Student: What is the target, and where does the binder sit?

Tutor: It is a DUF2384 domain-containing protein from the Alteromonas/Salinimonas group. A 65-residue minibinder lays two helices across a mostly helical site, with aliphatic and aromatic patches bordered by charges. All structures and outcomes here are computed, so experiments might show different effects on binding.

Student: The target sequence is: MILANNPPAVVMKAFTWAYEELGLTSTEAAQILGISERGLRETALVGFEVASVESELQISFIKMYHLLYAMSDGDNDALLDWFNHYNPHLDVVPKQACTNLPGICYVSDYLQSLQSEPATPVPSMVTNSPLEQNEPEMVAR

The starting binder is: SPIEEMVKFLQDLFKKFAEDAEKPIKKSDSKKIKAKNKRLLKDVRKLQSELDAWEKKHNKLKALQ

Predicted complex (target, then binder):
Amino acid sequence: MILANNPPAVVMKAFTWAYEELGLTSTEAAQILGISERGLRETALVGFEVASVESELQISFIKMYHLLYAMSDGDNDALLDWFNHYNPHLDVVPKQACTNLPGICYVSDYLQSLQSEPATPVPSMVTNSPLEQNEPEMVAR
Amino acid sequence: SPIEEMVKFLQDLFKKFAEDAEKPIKKSDSKKIKAKNKRLLKDVRKLQSELDAWEKKHNKLKALQ
């Protein structure tokens, strides 16, 4: 019997990647899914049934990780700092909230709102002059 | 179908990951951040390849019906 690259297995790989990038252990990841660590290991190659509770948790977690990655501009240290520390806007430590589906969605919704805010920082921070030199003119401008 | 919907969602998500990893990095970004984004992009492209392979096989089997 030959194992195929089925979508549940891809979800499992992406979930593993996401939780490792966020510094979680396999024990913590299993707790998120509501299964034992052995159960998580035994499903590594096949994943969970489409539309199962476990699959929904995995997909929501991967989405949350993507939103956090995007907010942090790929700075893993900033990403981990945010995830592991109390956030007064959420009134929770994001890592602690991300232990069940409502909590994952709560954190994801917050992250999504930051990317959609009308007061998005002006792109002027990318106007950091193209080091073509000569900062003298910027004083007079 | 549920599996087709899941695959489409994942393809869209991985595309966004890849786009974010390919963005020009801020000039202040360290070599560590740049190297991390390169590794992330490699991992995402591998996942994309696996989904694309499944989709090709799935569509071929579906066309036989």

The first variant combines E5A and K23R. Neither original residue holds a steady contact with the target. What happens?

Tutor: It ranks better and becomes the template, the best design so far, on which further replacements are made. R23 forms a salt bridge with target D73 and hydrogen-bonds to its backbone, while A5 makes no lasting contact. The charge pairing may help, but neither replacement can be credited alone.

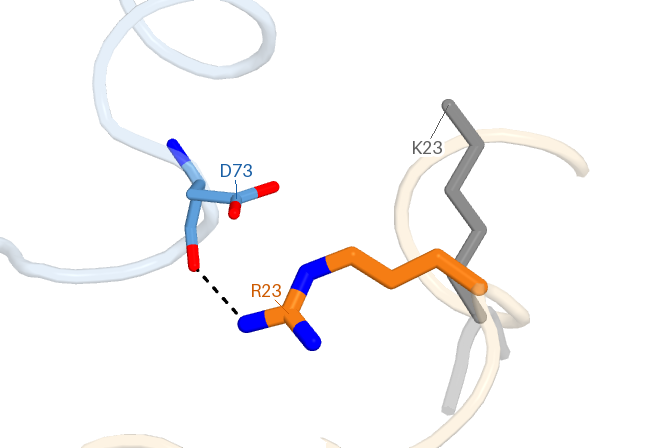
Binder K23R beside target D73, with the old side chain gray, the new one orange and the target blue. The close-ups each come from a single predicted structure, whose polar contacts are dashed; the discussion ignores those that don't recur across predictions.

Student: Binder M6 lies against target P7, V11, V50 and I59. What does M6V do?

Tutor: The ranking hardly moves, so M6 stays. Valine keeps target V50 and I59 and trades P7 and V11 for M125, which may compensate.

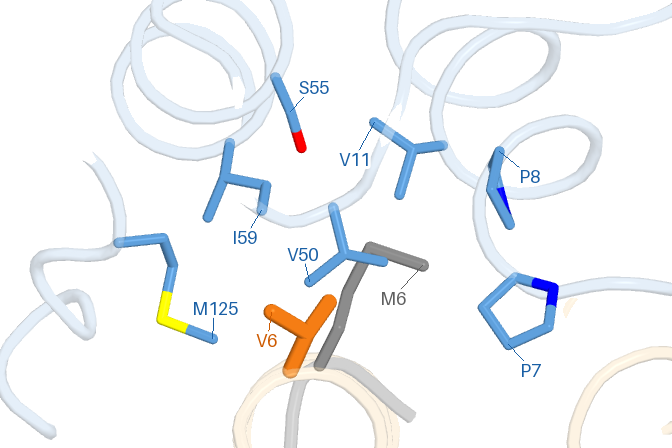
M6V among target P7, P8, V11, V50, S55, I59 and M125.

Student: And M6I, at that same patch?

Tutor: That ranks worse. Isoleucine also keeps target V50 and I59 and loses P7 and V11, but without gaining M125. That may be what separates the two branched residues.

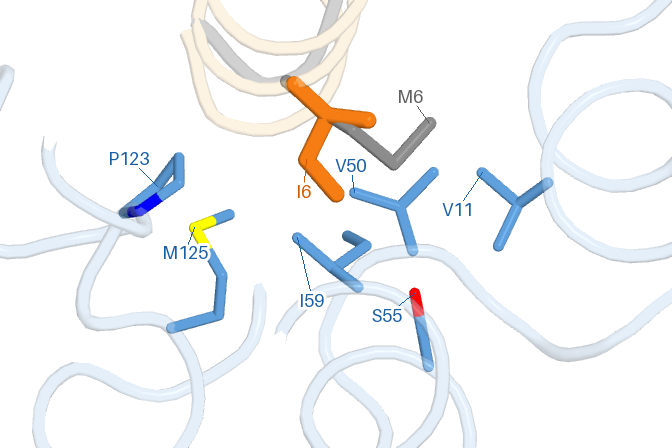
M6I near target V11, V50 and I59, with the old binder laid onto the new pose.

Student: What if R23N replaces the arginine paired with target D73?

Tutor: It ranks about the same, and R23 stays. Asparagine has no steady contact, but the backbone of binder I25 and K26 now hydrogen-bonds to D73. The arginine's salt bridge seems dispensable.

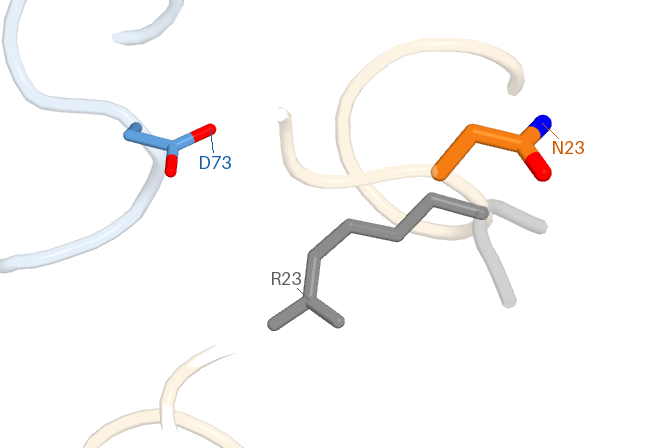
R23N beside target D73.

Student: Binder V44 touches target W17. How does V44M fare?

Tutor: It ranks worse. Methionine still meets W17, but binder L47 loses that ring, and binder L13 loses target K63. The longer side chain may crowd its neighbor.

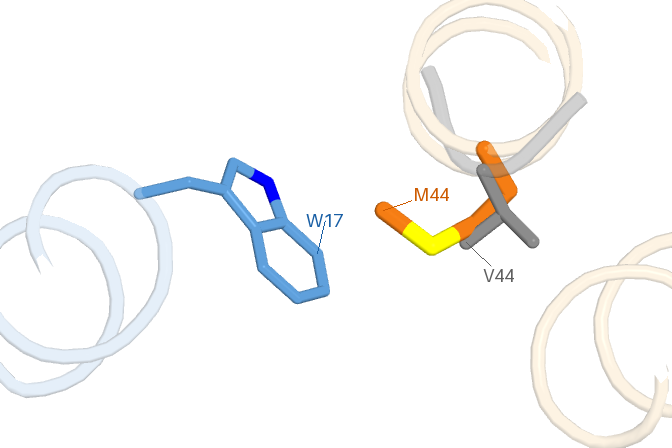
V44M beside target W17.

Student: Binder F14 rests on target V10 and A14. What about F14A?

Tutor: This variant ranks far worse, and its placement on the target is too uncertain to read contacts from. Removing the ring probably leaves a hollow in the hydrophobic packing.

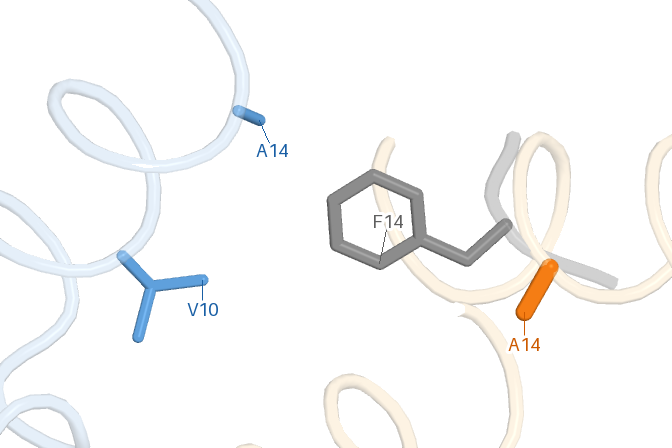
F14A near target V10 and A14, with the variant laid onto the template's pose.

Student: Binder A21 only grazes target Y69. What comes of A21W?

Tutor: A far worse ranking. Tryptophan reaches target W17 and Y69, but binder F17 loses Y69, and binder R23 loses its hydrogen bond to target D73. The bulky ring seems to displace existing contacts.

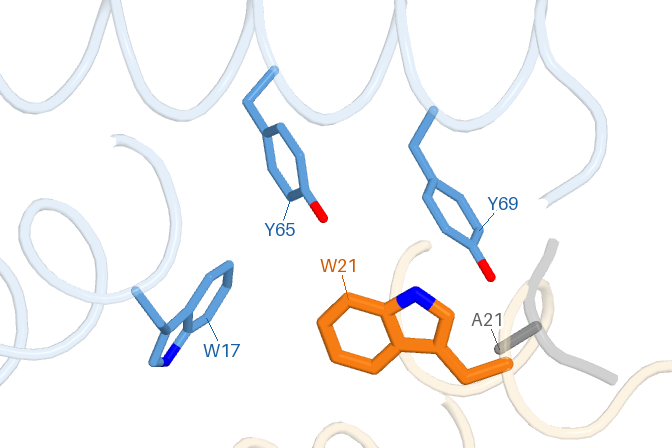
A21W among target W17, Y65 and Y69.

Student: Binder E50 touches target A4 and V10 and forms a salt bridge with K13, while binder W54 sits on target P7. What do E50T and W54S do together?

Tutor: They rank far worse, with no reliable pose predicted. Losing the charge pair, the ring against proline, or both could be responsible.

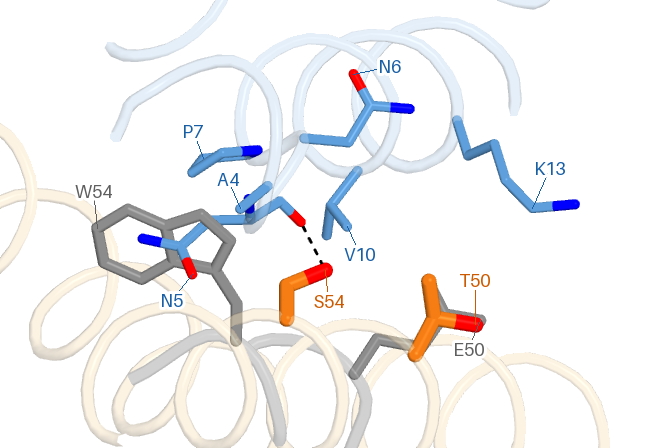
E50T and W54S near target A4, P7, V10 and K13.

Student: Binder F17 nestles among target W17, Y65, H66 and Y69. How does F17Y compare?

Tutor: It ranks far worse than the template. Tyrosine keeps the first three but loses Y69, and the hydrogen bond from binder D20 to target H66 disappears. The pocket may lack room or a partner for the added hydroxyl.

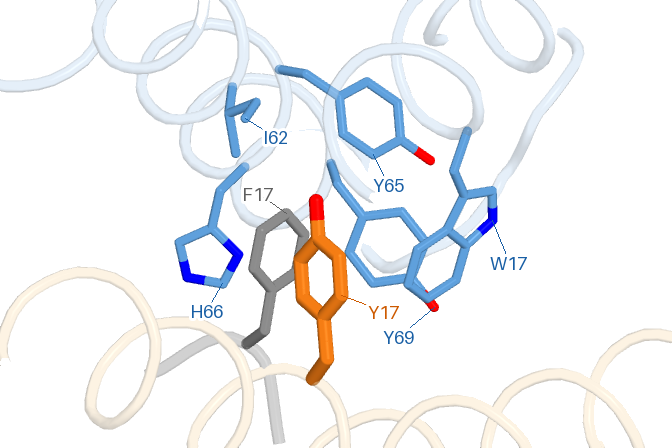
F17Y among target W17, I62, Y65, H66 and Y69.

Student: And F17V, in the same aromatic pocket?

Tutor: That also ranks far worse. Valine reaches only target H66, so it presumably leaves much of the pocket empty.

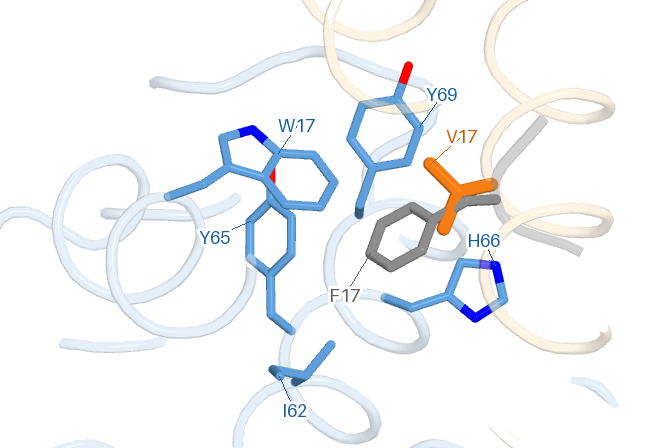
F17V among target W17, I62, Y65, H66 and Y69.

Student: Binder L47 contacts target V10, K13, A14 and W17. What happens with L47F?

Tutor: It ranks better, and F47 joins the template. Phenylalanine meets the same residues, perhaps covering them more fully with its broad face. Elsewhere, binder N37 gains a hydrogen bond to the backbone of target G74.

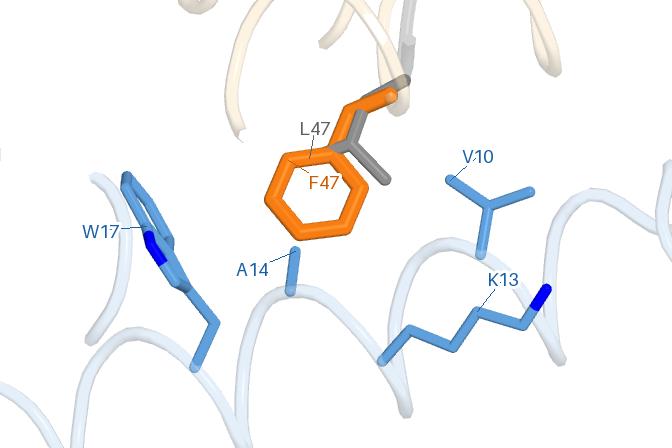
L47F against target V10, K13, A14 and W17.

Student: Binder F17 still sits among target W17, Y65, H66 and Y69. What about F17H?

Tutor: The two rank about level, so F17 stays. Histidine keeps all those neighbors and hydrogen-bonds to H66, while binder D20 loses its own bond there. Taken with tyrosine and valine, this suggests that the pocket suits a flat ring no longer than phenylalanine's.

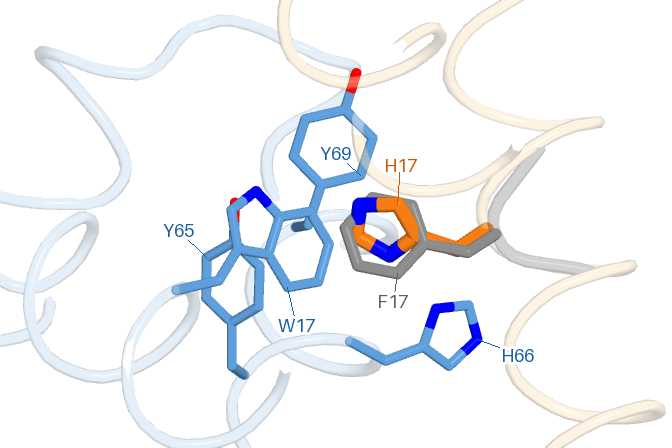
F17H among target W17, Y65, H66 and Y69.

Student: Binder K36 makes a salt bridge with target E21 and touches N76, and binder L40 meets target W17, E21 and Y69. How does K36H with L40M do?

Tutor: The ranking is essentially unchanged, and neither is kept. H36 gives up the salt bridge and hydrogen-bonds to target N76, while M40 exchanges target E21 for Y65. The gains and losses may cancel.

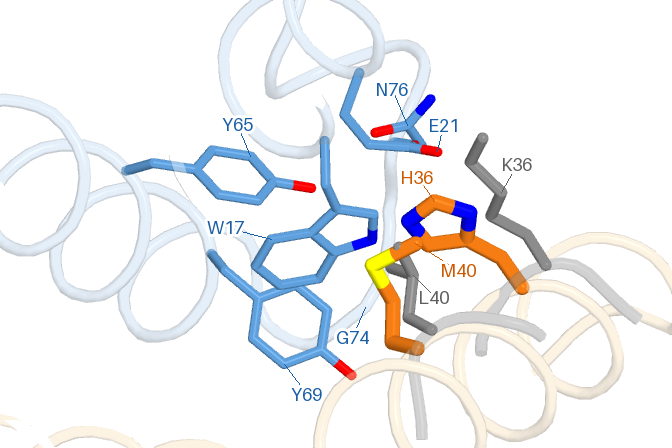
K36H and L40M near target W17, E21, Y65, Y69 and N76.

Student: Binder K16 lightly brushes target H66. What does K16Y bring?

Tutor: A worse ranking. Tyrosine lies against target H66 and Y69, but binder M6 and L10 lose target I59, and binder L13 loses target K63. Despite some other new contacts, accommodating the ring may shift the first helix unfavorably.

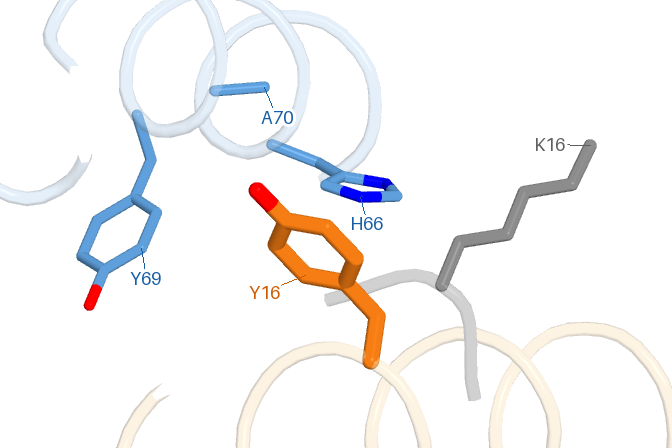
K16Y near target H66, Y69 and A70.

Student: Binder P24 has no consistent contact with the target. What about P24A?

Tutor: It ranks better and is carried forward. Alanine only skims target Y69, D73 and G74, while binder F9 gains target K63 and binder L13 regains target H66. Alanine's own contacts explain little; removing proline may relax the backbone of the first helix.

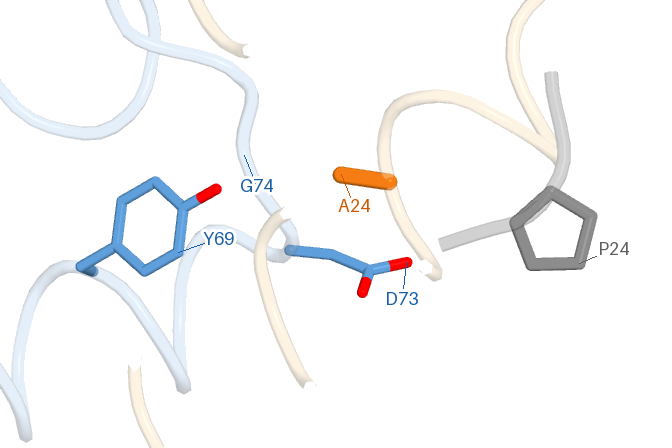
P24A near target Y69, D73 and G74, with the old binder laid onto the new pose.

Student: Binder F17 fills the aromatic pocket, and F47 covers target V10, K13, A14 and W17. What if F17M and F47V come together?

Tutor: The pair ranks worse. M17 loses target W17, V47 retains only W17, and binder D20 loses its hydrogen bond to target H66. Thinner packing is a plausible cause, though the cost cannot be assigned to either replacement.

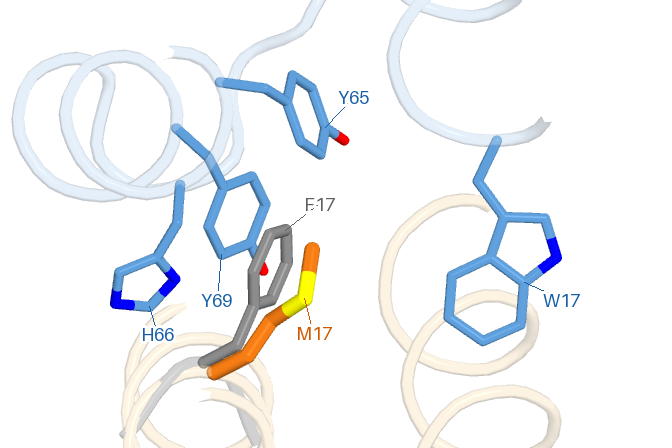
F17M among target W17, Y65, H66 and Y69.

Student: And F17I with F47M, starting from those same contacts?

Tutor: This too ranks worse. I17 misses target Y65, M47 misses target V10, and the binder's D20 hydrogen bond is again lost. Aliphatic side chains may cover these surfaces less well than rings, but the two effects are not separated.

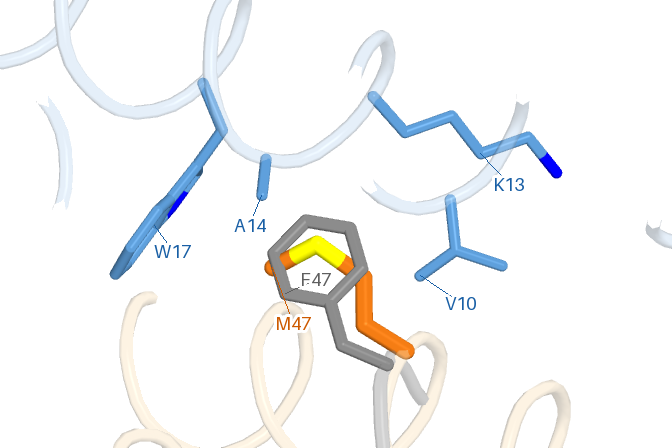
F47M against target V10, K13, A14 and W17.

Student: Which design is best overall?

Tutor: The template carrying E5A, K23R, P24A and L47F. It ranks far better than the start, and its interface is predicted with confidence, although R23 no longer shows a steady target contact.

Its sequence is: SPIEAMVKFLQDLFKKFAEDAERAIKKSDSKKIKAKNKRLLKDVRKFQSELDAWEKKHNKLKALQ

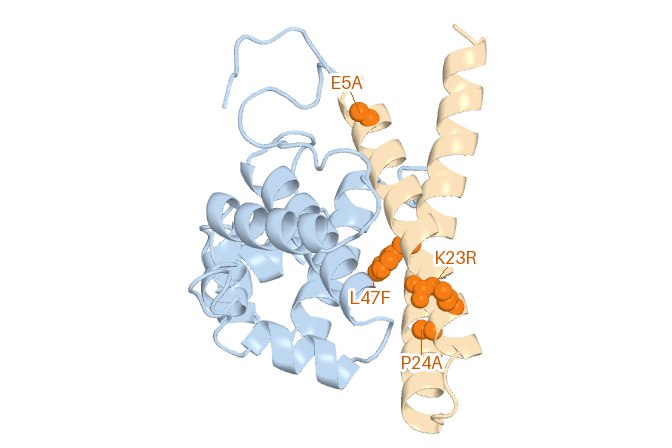
The final complex, with the target pale blue, the binder pale orange and side chains that differ from the start as orange spheres.

Student: So what does this target want from a binder?

Tutor: The predictions favor well-fitted rings at the center. Binder position 17 suits phenylalanine or histidine among target W17, Y65, H66 and Y69. Phenylalanine is preferred at 14, over target A14, and at 47, across target V10, K13, A14 and W17. Around these, they favor methionine or valine at 6, valine at 44 and alanine over proline at 24, with E50 and W54 kept together to meet target K13 and P7.

They disfavor tyrosine or valine at binder position 17, alanine at 14 and isoleucine at 6, as well as making both 17 and 47 aliphatic. They also argue against the added bulk of K16Y, A21W and V44M, each of which touches the target while other binder residues lose contacts.